# Minibinder design review: the phenylalanine–tRNA ligase B5 domain

The target was the B5 domain of the phenylalanine–tRNA ligase beta subunit from Mycobacterium leprae.

Target sequence: WSLPPIRIAVDLPDRIAGVVYNQGATTKRLTQIGAVVVDTVSSEGHTLTVTPPSWRPDLLQPSDLVEEVLRLEGLEVIRS

Starting binder: SPEAERLKRSLRRLLRFFKELVKKDKPDPEEAVRRINEIIAAVENGEKAAKVERMLKELRGSIGMTKVERGFMNFMLFRAGELKALQ

All structures and changes in binding were computed predictions, and none was checked by experiment.

## 1. Leu14→His + Asp25→Val

The binder mutant Leu14→His + Asp25→Val ranked far worse than the start. His14 lay against target Glu67 as leucine had and added a hydrogen bond, while Val25 only grazed target Val77. Binder Lys24 and Phe75 lost their packing on target Val77 and Ile16, respectively, which may have outweighed the new bond.

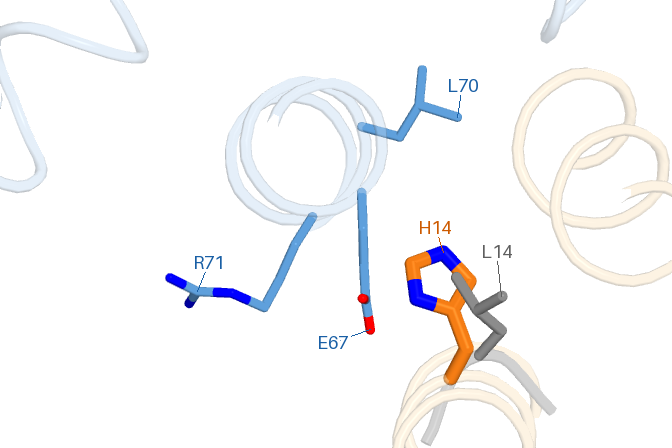
Leu14→His near target Glu67, Leu70 and Arg71, with the old side chain gray, the new one orange and target residues blue. Only one of the repeated predictions is pictured each time, with dashes for its possible hydrogen bonds; a bond that most other predictions lack is treated as absent in the text.

## 2. Ser10→Lys + Gly71→Val

Ser10→Lys + Gly71→Val ranked about level with the start, which remained the working design. Lys10 replaced serine's hydrogen bond to target Glu67 with salt bridges to Asp64 and Glu67, and Val71 packed against target Ala17 and Ile78. The pose shifted, however, and binder Leu14 and Phe17 lost contacts, possibly cancelling the gains.

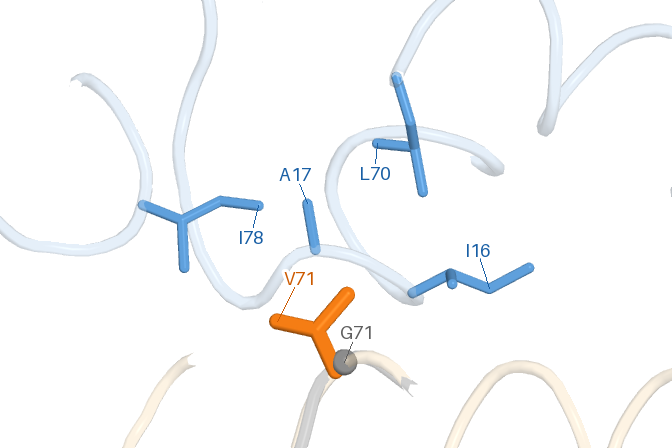
Gly71→Val near target Ala17 and Ile78, with the old binder superimposed on the new pose.

## 3. Ser10→Glu + Phe75→His

With Ser10→Glu + Phe75→His, the binder ranked far worse. It could not be placed reliably, leaving only the old contacts as clues. Glu10 would bring a negative charge toward target Glu67, and polar His75 would probably suit the hydrophobic surface of target Ile16, Val66 and Leu70 less well than phenylalanine.

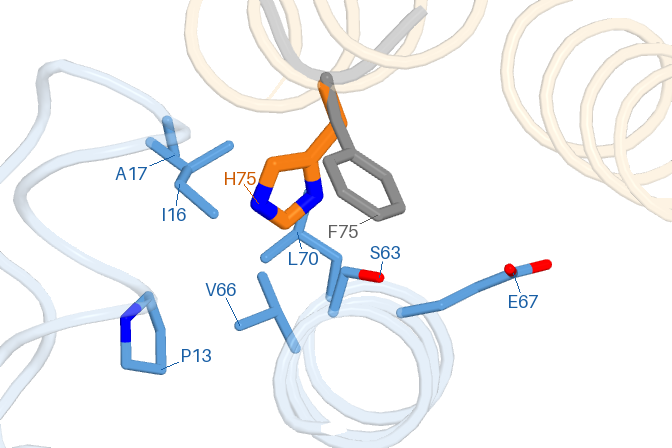
Phe75→His overlaid on the earlier pose, near target Ile16, Val66, Glu67 and Leu70.

## 4. Phe78→Thr + Arg79→Trp

Phe78→Thr + Arg79→Trp also ranked far worse, and its binding mode was uncertain. Binder Arg79 had hydrogen-bonded to target Ser63 and formed salt bridges with Asp64 and Glu67, a charge pairing that tryptophan cannot supply. Thr78 also lacked the ring that had covered target Ile16. Either loss could have been responsible.

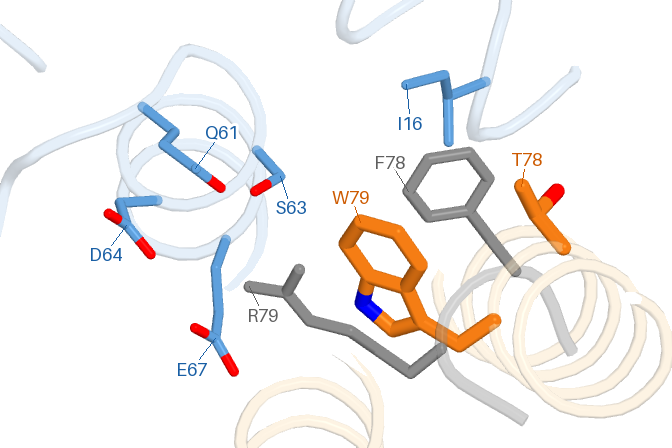
Phe78→Thr + Arg79→Trp beside target Ile16, Ser63, Asp64 and Glu67.

## 5. Arg70→Phe + Asn74→Ile

The Arg70→Phe + Asn74→Ile mutant ranked far worse and gave no dependable pose. Binder Arg70 had been peripheral, whereas Asn74 had hydrogen-bonded to the backbone of target Ala17. An isoleucine side chain cannot make that bond, so it was the likelier cause, though not isolated.

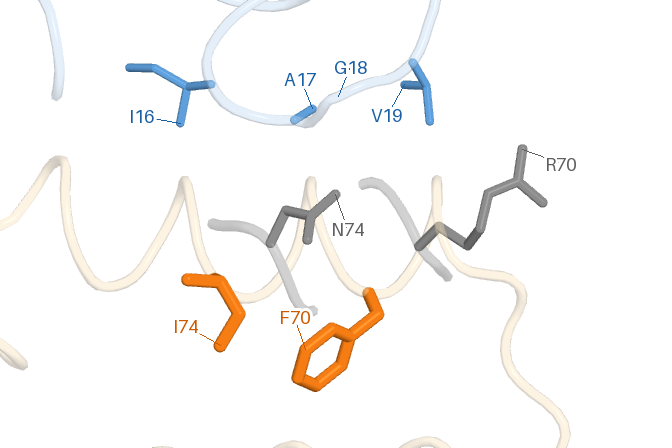
Arg70→Phe + Asn74→Ile overlaid on the earlier pose, near target Ala17 and Val19.

## 6. Asp25→Met + Asn74→Phe

Asp25→Met + Asn74→Phe ranked far worse than the working design. Binder position 25 made no lasting contact before or after. Phe74 still rested on target Ala17 but lost the backbone hydrogen bond, again suggesting that the amide mattered. Binder Arg13 also came close to the like-charged target Arg71.

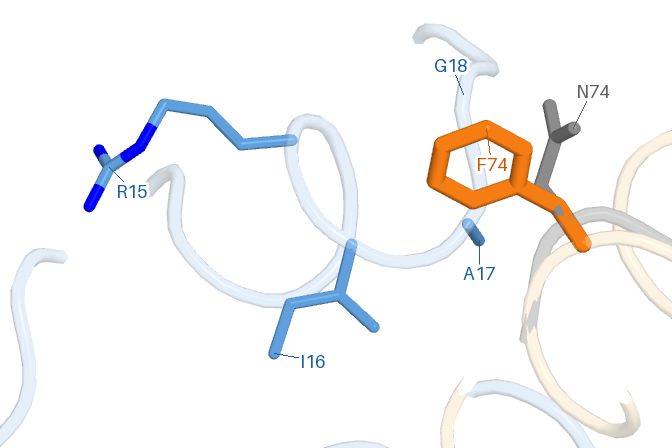
Asn74→Phe beside target Ile16, Ala17 and Gly18.

## 7. Arg6→His + Glu82→Gln

Arg6→His + Glu82→Gln ranked better and became the working design. His6 traded arginine's salt bridge with target Asp64 for a hydrogen bond, and packed against target Leu60 and Asp64. Gln82, like the glutamate, only brushed target Gln61 and Ser63, but removing a negative charge near an acidic surface may have helped.

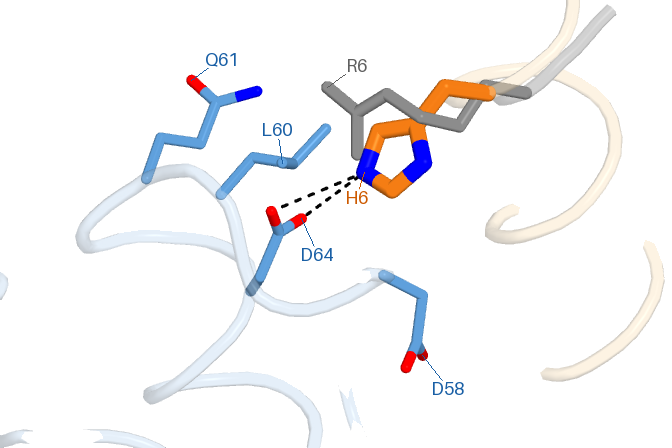
Arg6→His among target Asp58, Leu60, Gln61 and Asp64.

## 8. His6→Val + Gly71→Asp

His6→Val + Gly71→Asp ranked far worse than the new working design, and no trustworthy complex emerged. Valine could not keep histidine's hydrogen bond to target Asp64. Asp71 would put a charge beside the nonpolar target Ala17, Val19 and Leu70, where shedding its water would probably be costly.

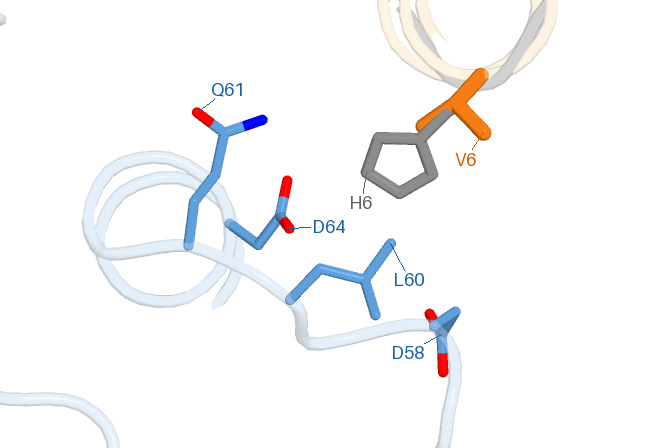
His6→Val overlaid on the earlier pose, near target Leu60 and Asp64.

## 9. Ser10→His + Phe17→Tyr

Carrying Ser10→His + Phe17→Tyr, the binder ranked far worse. His10 kept a hydrogen bond to target Glu67 and added one to the Asp58 backbone. Phe17 had packed against target Arg71, Gly74, Leu75 and Ile78, but Tyr17 merely skimmed Arg71. Binder Lys24 and Lys67 also lost their bonds to the target backbone, so local gains seemed to come at a wider cost.

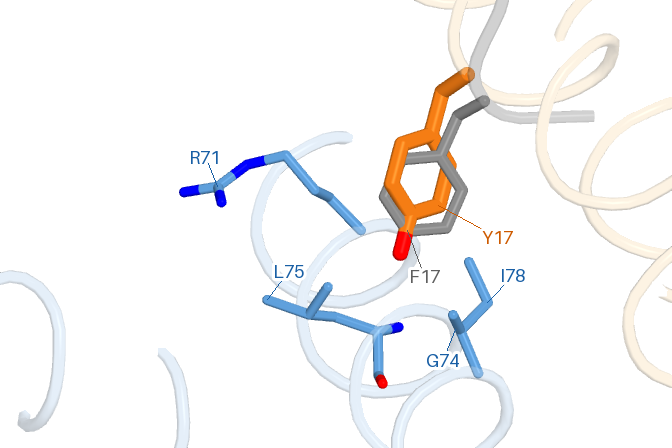
Phe17→Tyr near target Arg71, Gly74, Leu75 and Ile78.

## 10. Arg13→Leu + Phe78→Trp

Arg13→Leu + Phe78→Trp ranked far worse. Leu13 gave up the salt bridge to target Glu67 and hardly reached Arg71. Trp78 stayed on target Ile16 but lacked phenylalanine's contact with Ser63. The lost charge pair was a plausible cause, though the bulkier ring may have contributed.

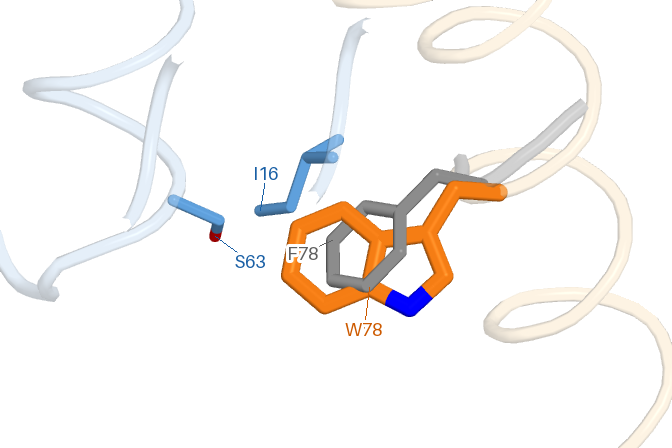
Phe78→Trp beside target Ile16 and Ser63.

## 11. Leu14→Asp + Lys24→Ile

The mutant with Leu14→Asp + Lys24→Ile ranked far worse. Asp14 turned a neutral contact with target Glu67 into a probably repulsive one. Ile24 retained contact with target Ile78 but lost both lysine's packing on Val77 and its hydrogen bond to the Ser80 backbone.

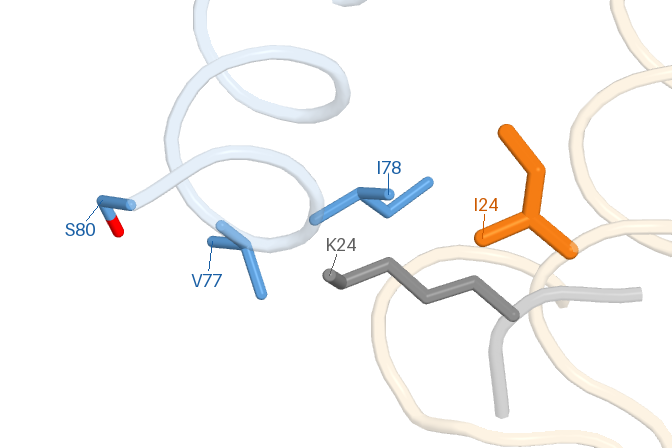
Lys24→Ile near target Val77, Ile78 and Ser80.

## 12. Phe17→Leu + Val68→Ala

Phe17→Leu + Val68→Ala ranked better, and both mutations were carried forward. Leu17 kept the packing on target Arg71 and Leu75 but not on Gly74 or Ile78, while binder Glu20 picked up contact with Ile78. Ala68 scarcely reached target Val77, where valine had packed. These mostly reduced contacts did not explain the improvement.

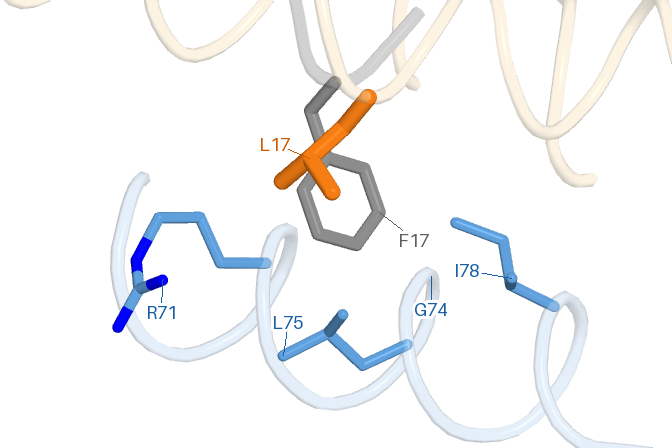
Phe17→Leu near target Arg71, Gly74, Leu75 and Ile78.

## 13. Leu14→Asn + Gly71→Ala

With Leu14→Asn + Gly71→Ala, the binder ranked better again, giving the next working design. Asn14 added an uncharged hydrogen-bond partner for target Glu67, although His14 had bonded there too in a mutant that fared badly. Ala71 packed against target Val19 and Leu70, which glycine had hardly touched. Its methyl group may have filled a small gap without the pose shift seen in the Val71 mutant.

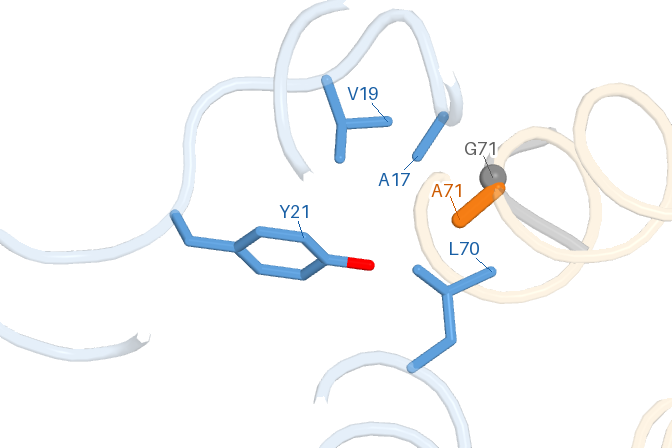
Gly71→Ala among target Ala17, Val19, Tyr21 and Leu70.

## 14. Lys24→Tyr + Gln82→Thr

Lys24→Tyr + Gln82→Thr ranked worse. Tyr24 still lay on target Val77 and Ile78 but, like Ile24, made no hydrogen bond to the Ser80 backbone, suggesting that packing alone was insufficient. Thr82 lost glutamine's marginal contacts, and binder Glu20, Ala68 and Phe72 each lost some packing.

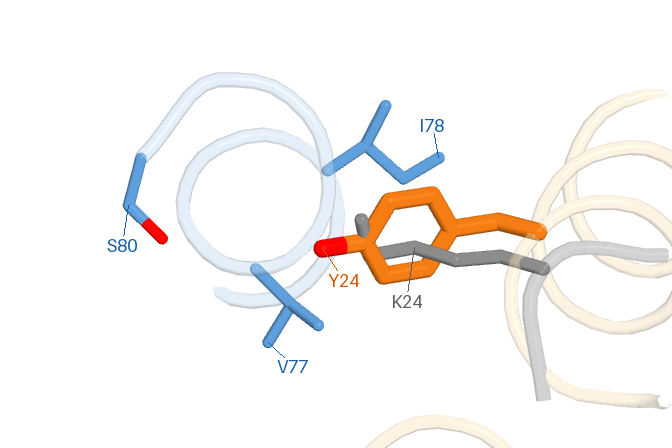
Lys24→Tyr beside target Val77, Ile78 and Ser80.

## 15. Leu7→Asn + Arg79→Leu

The Leu7→Asn + Arg79→Leu mutant ranked far worse. Asn7 gained a hydrogen bond to target Gln61, but Leu79 kept none of arginine's contacts with target Ser63, Asp64 and Glu67. Binder Glu20, Leu21 and Lys24 also lost packing. As in mutant 4, the result pointed to a need for positive charge at position 79.

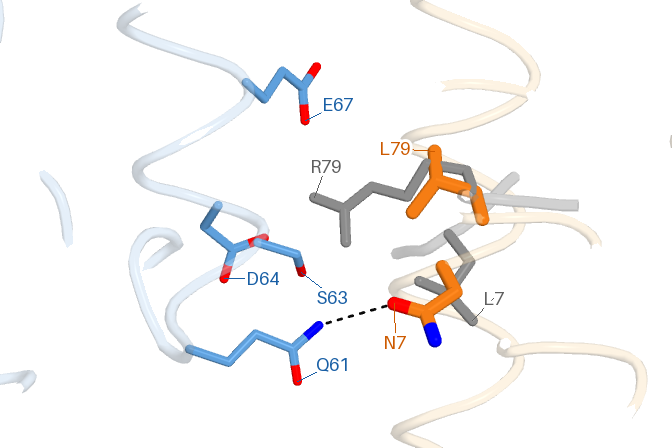
Leu7→Asn + Arg79→Leu near target Gln61, Ser63, Asp64 and Glu67.

## 16. Leu17→Val + Leu21→Glu

Leu17→Val + Leu21→Glu ranked worse. Leu17 by then only grazed target Arg71, Leu75 and Ile78, and the shorter valine grazed Arg71 alone. Glu21 stayed on target Ile78 but left Val77, and its charge probably suited that hydrophobic pair poorly. Binder Lys24 also lost its hold on target Val77 and Ser80.

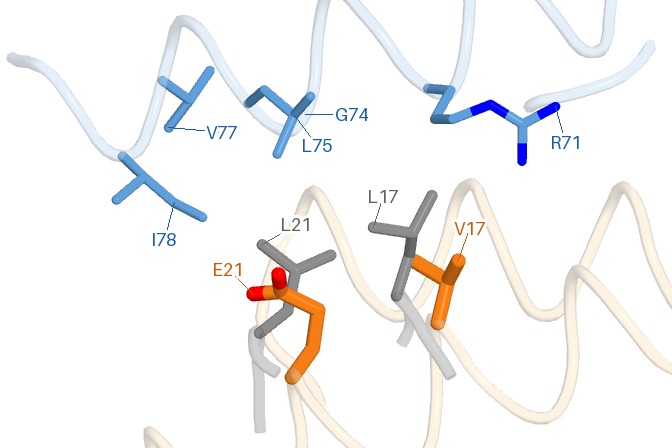
Leu17→Val + Leu21→Glu near target Arg71, Leu75, Val77 and Ile78.

## The final design

Mutant 13 was the best overall and ranked far better than the start. It carried Arg6→His + Leu14→Asn + Phe17→Leu + Val68→Ala + Gly71→Ala + Glu82→Gln, and its interface was predicted with confidence. The mutations arrived in pairs, so none could be credited alone.

Final sequence: SPEAEHLKRSLRRNLRLFKELVKKDKPDPEEAVRRINEIIAAVENGEKAAKVERMLKELRGSIGMTKAERAFMNFMLFRAGQLKALQ

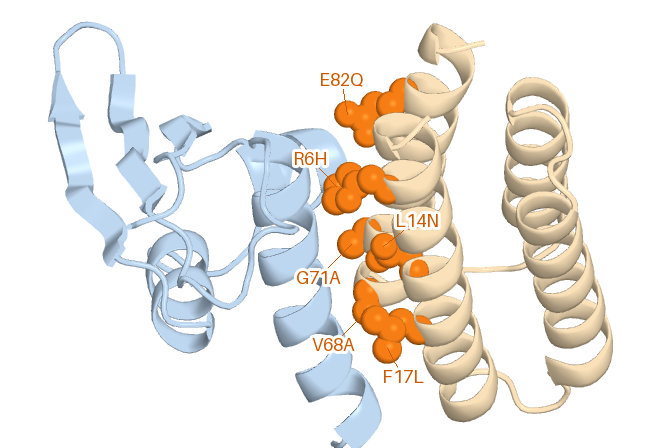
The final complex, with the target pale blue, the binder pale orange and side chains changed from the start as orange spheres.

## What the target wants from a binder

Binder helices 1 and 4 carried the modelled interface. Facing target Asp64 and Glu67, the predictions favored positive charges and hydrogen-bond donors: binder Arg13 and Arg79 for salt bridges, supported by His6, Ser10 and Asn14.

On the nonpolar surface, they favored binder Phe72, Phe75 and Phe78 across target Ile16, Val66, Leu70 and Gly74, although Phe72 was never varied. Binder Leu21 covered target Val77 and Ile78. The preferred design had modest side chains nearby, with leucine at binder position 17 and alanine at 68 and 71. It also kept hydrogen bonds from binder Lys24, Lys67 and Asn74 to the backbones of target Ser80, Val20 and Ala17, respectively.

With the caveat that every mutation had a partner, the predictions argued against acidic residues at binder positions 10, 14, 21 and 71, more polar rings at 17 and 75, and hydrophobic replacements for binder Arg13, Lys24, Asn74 or Arg79.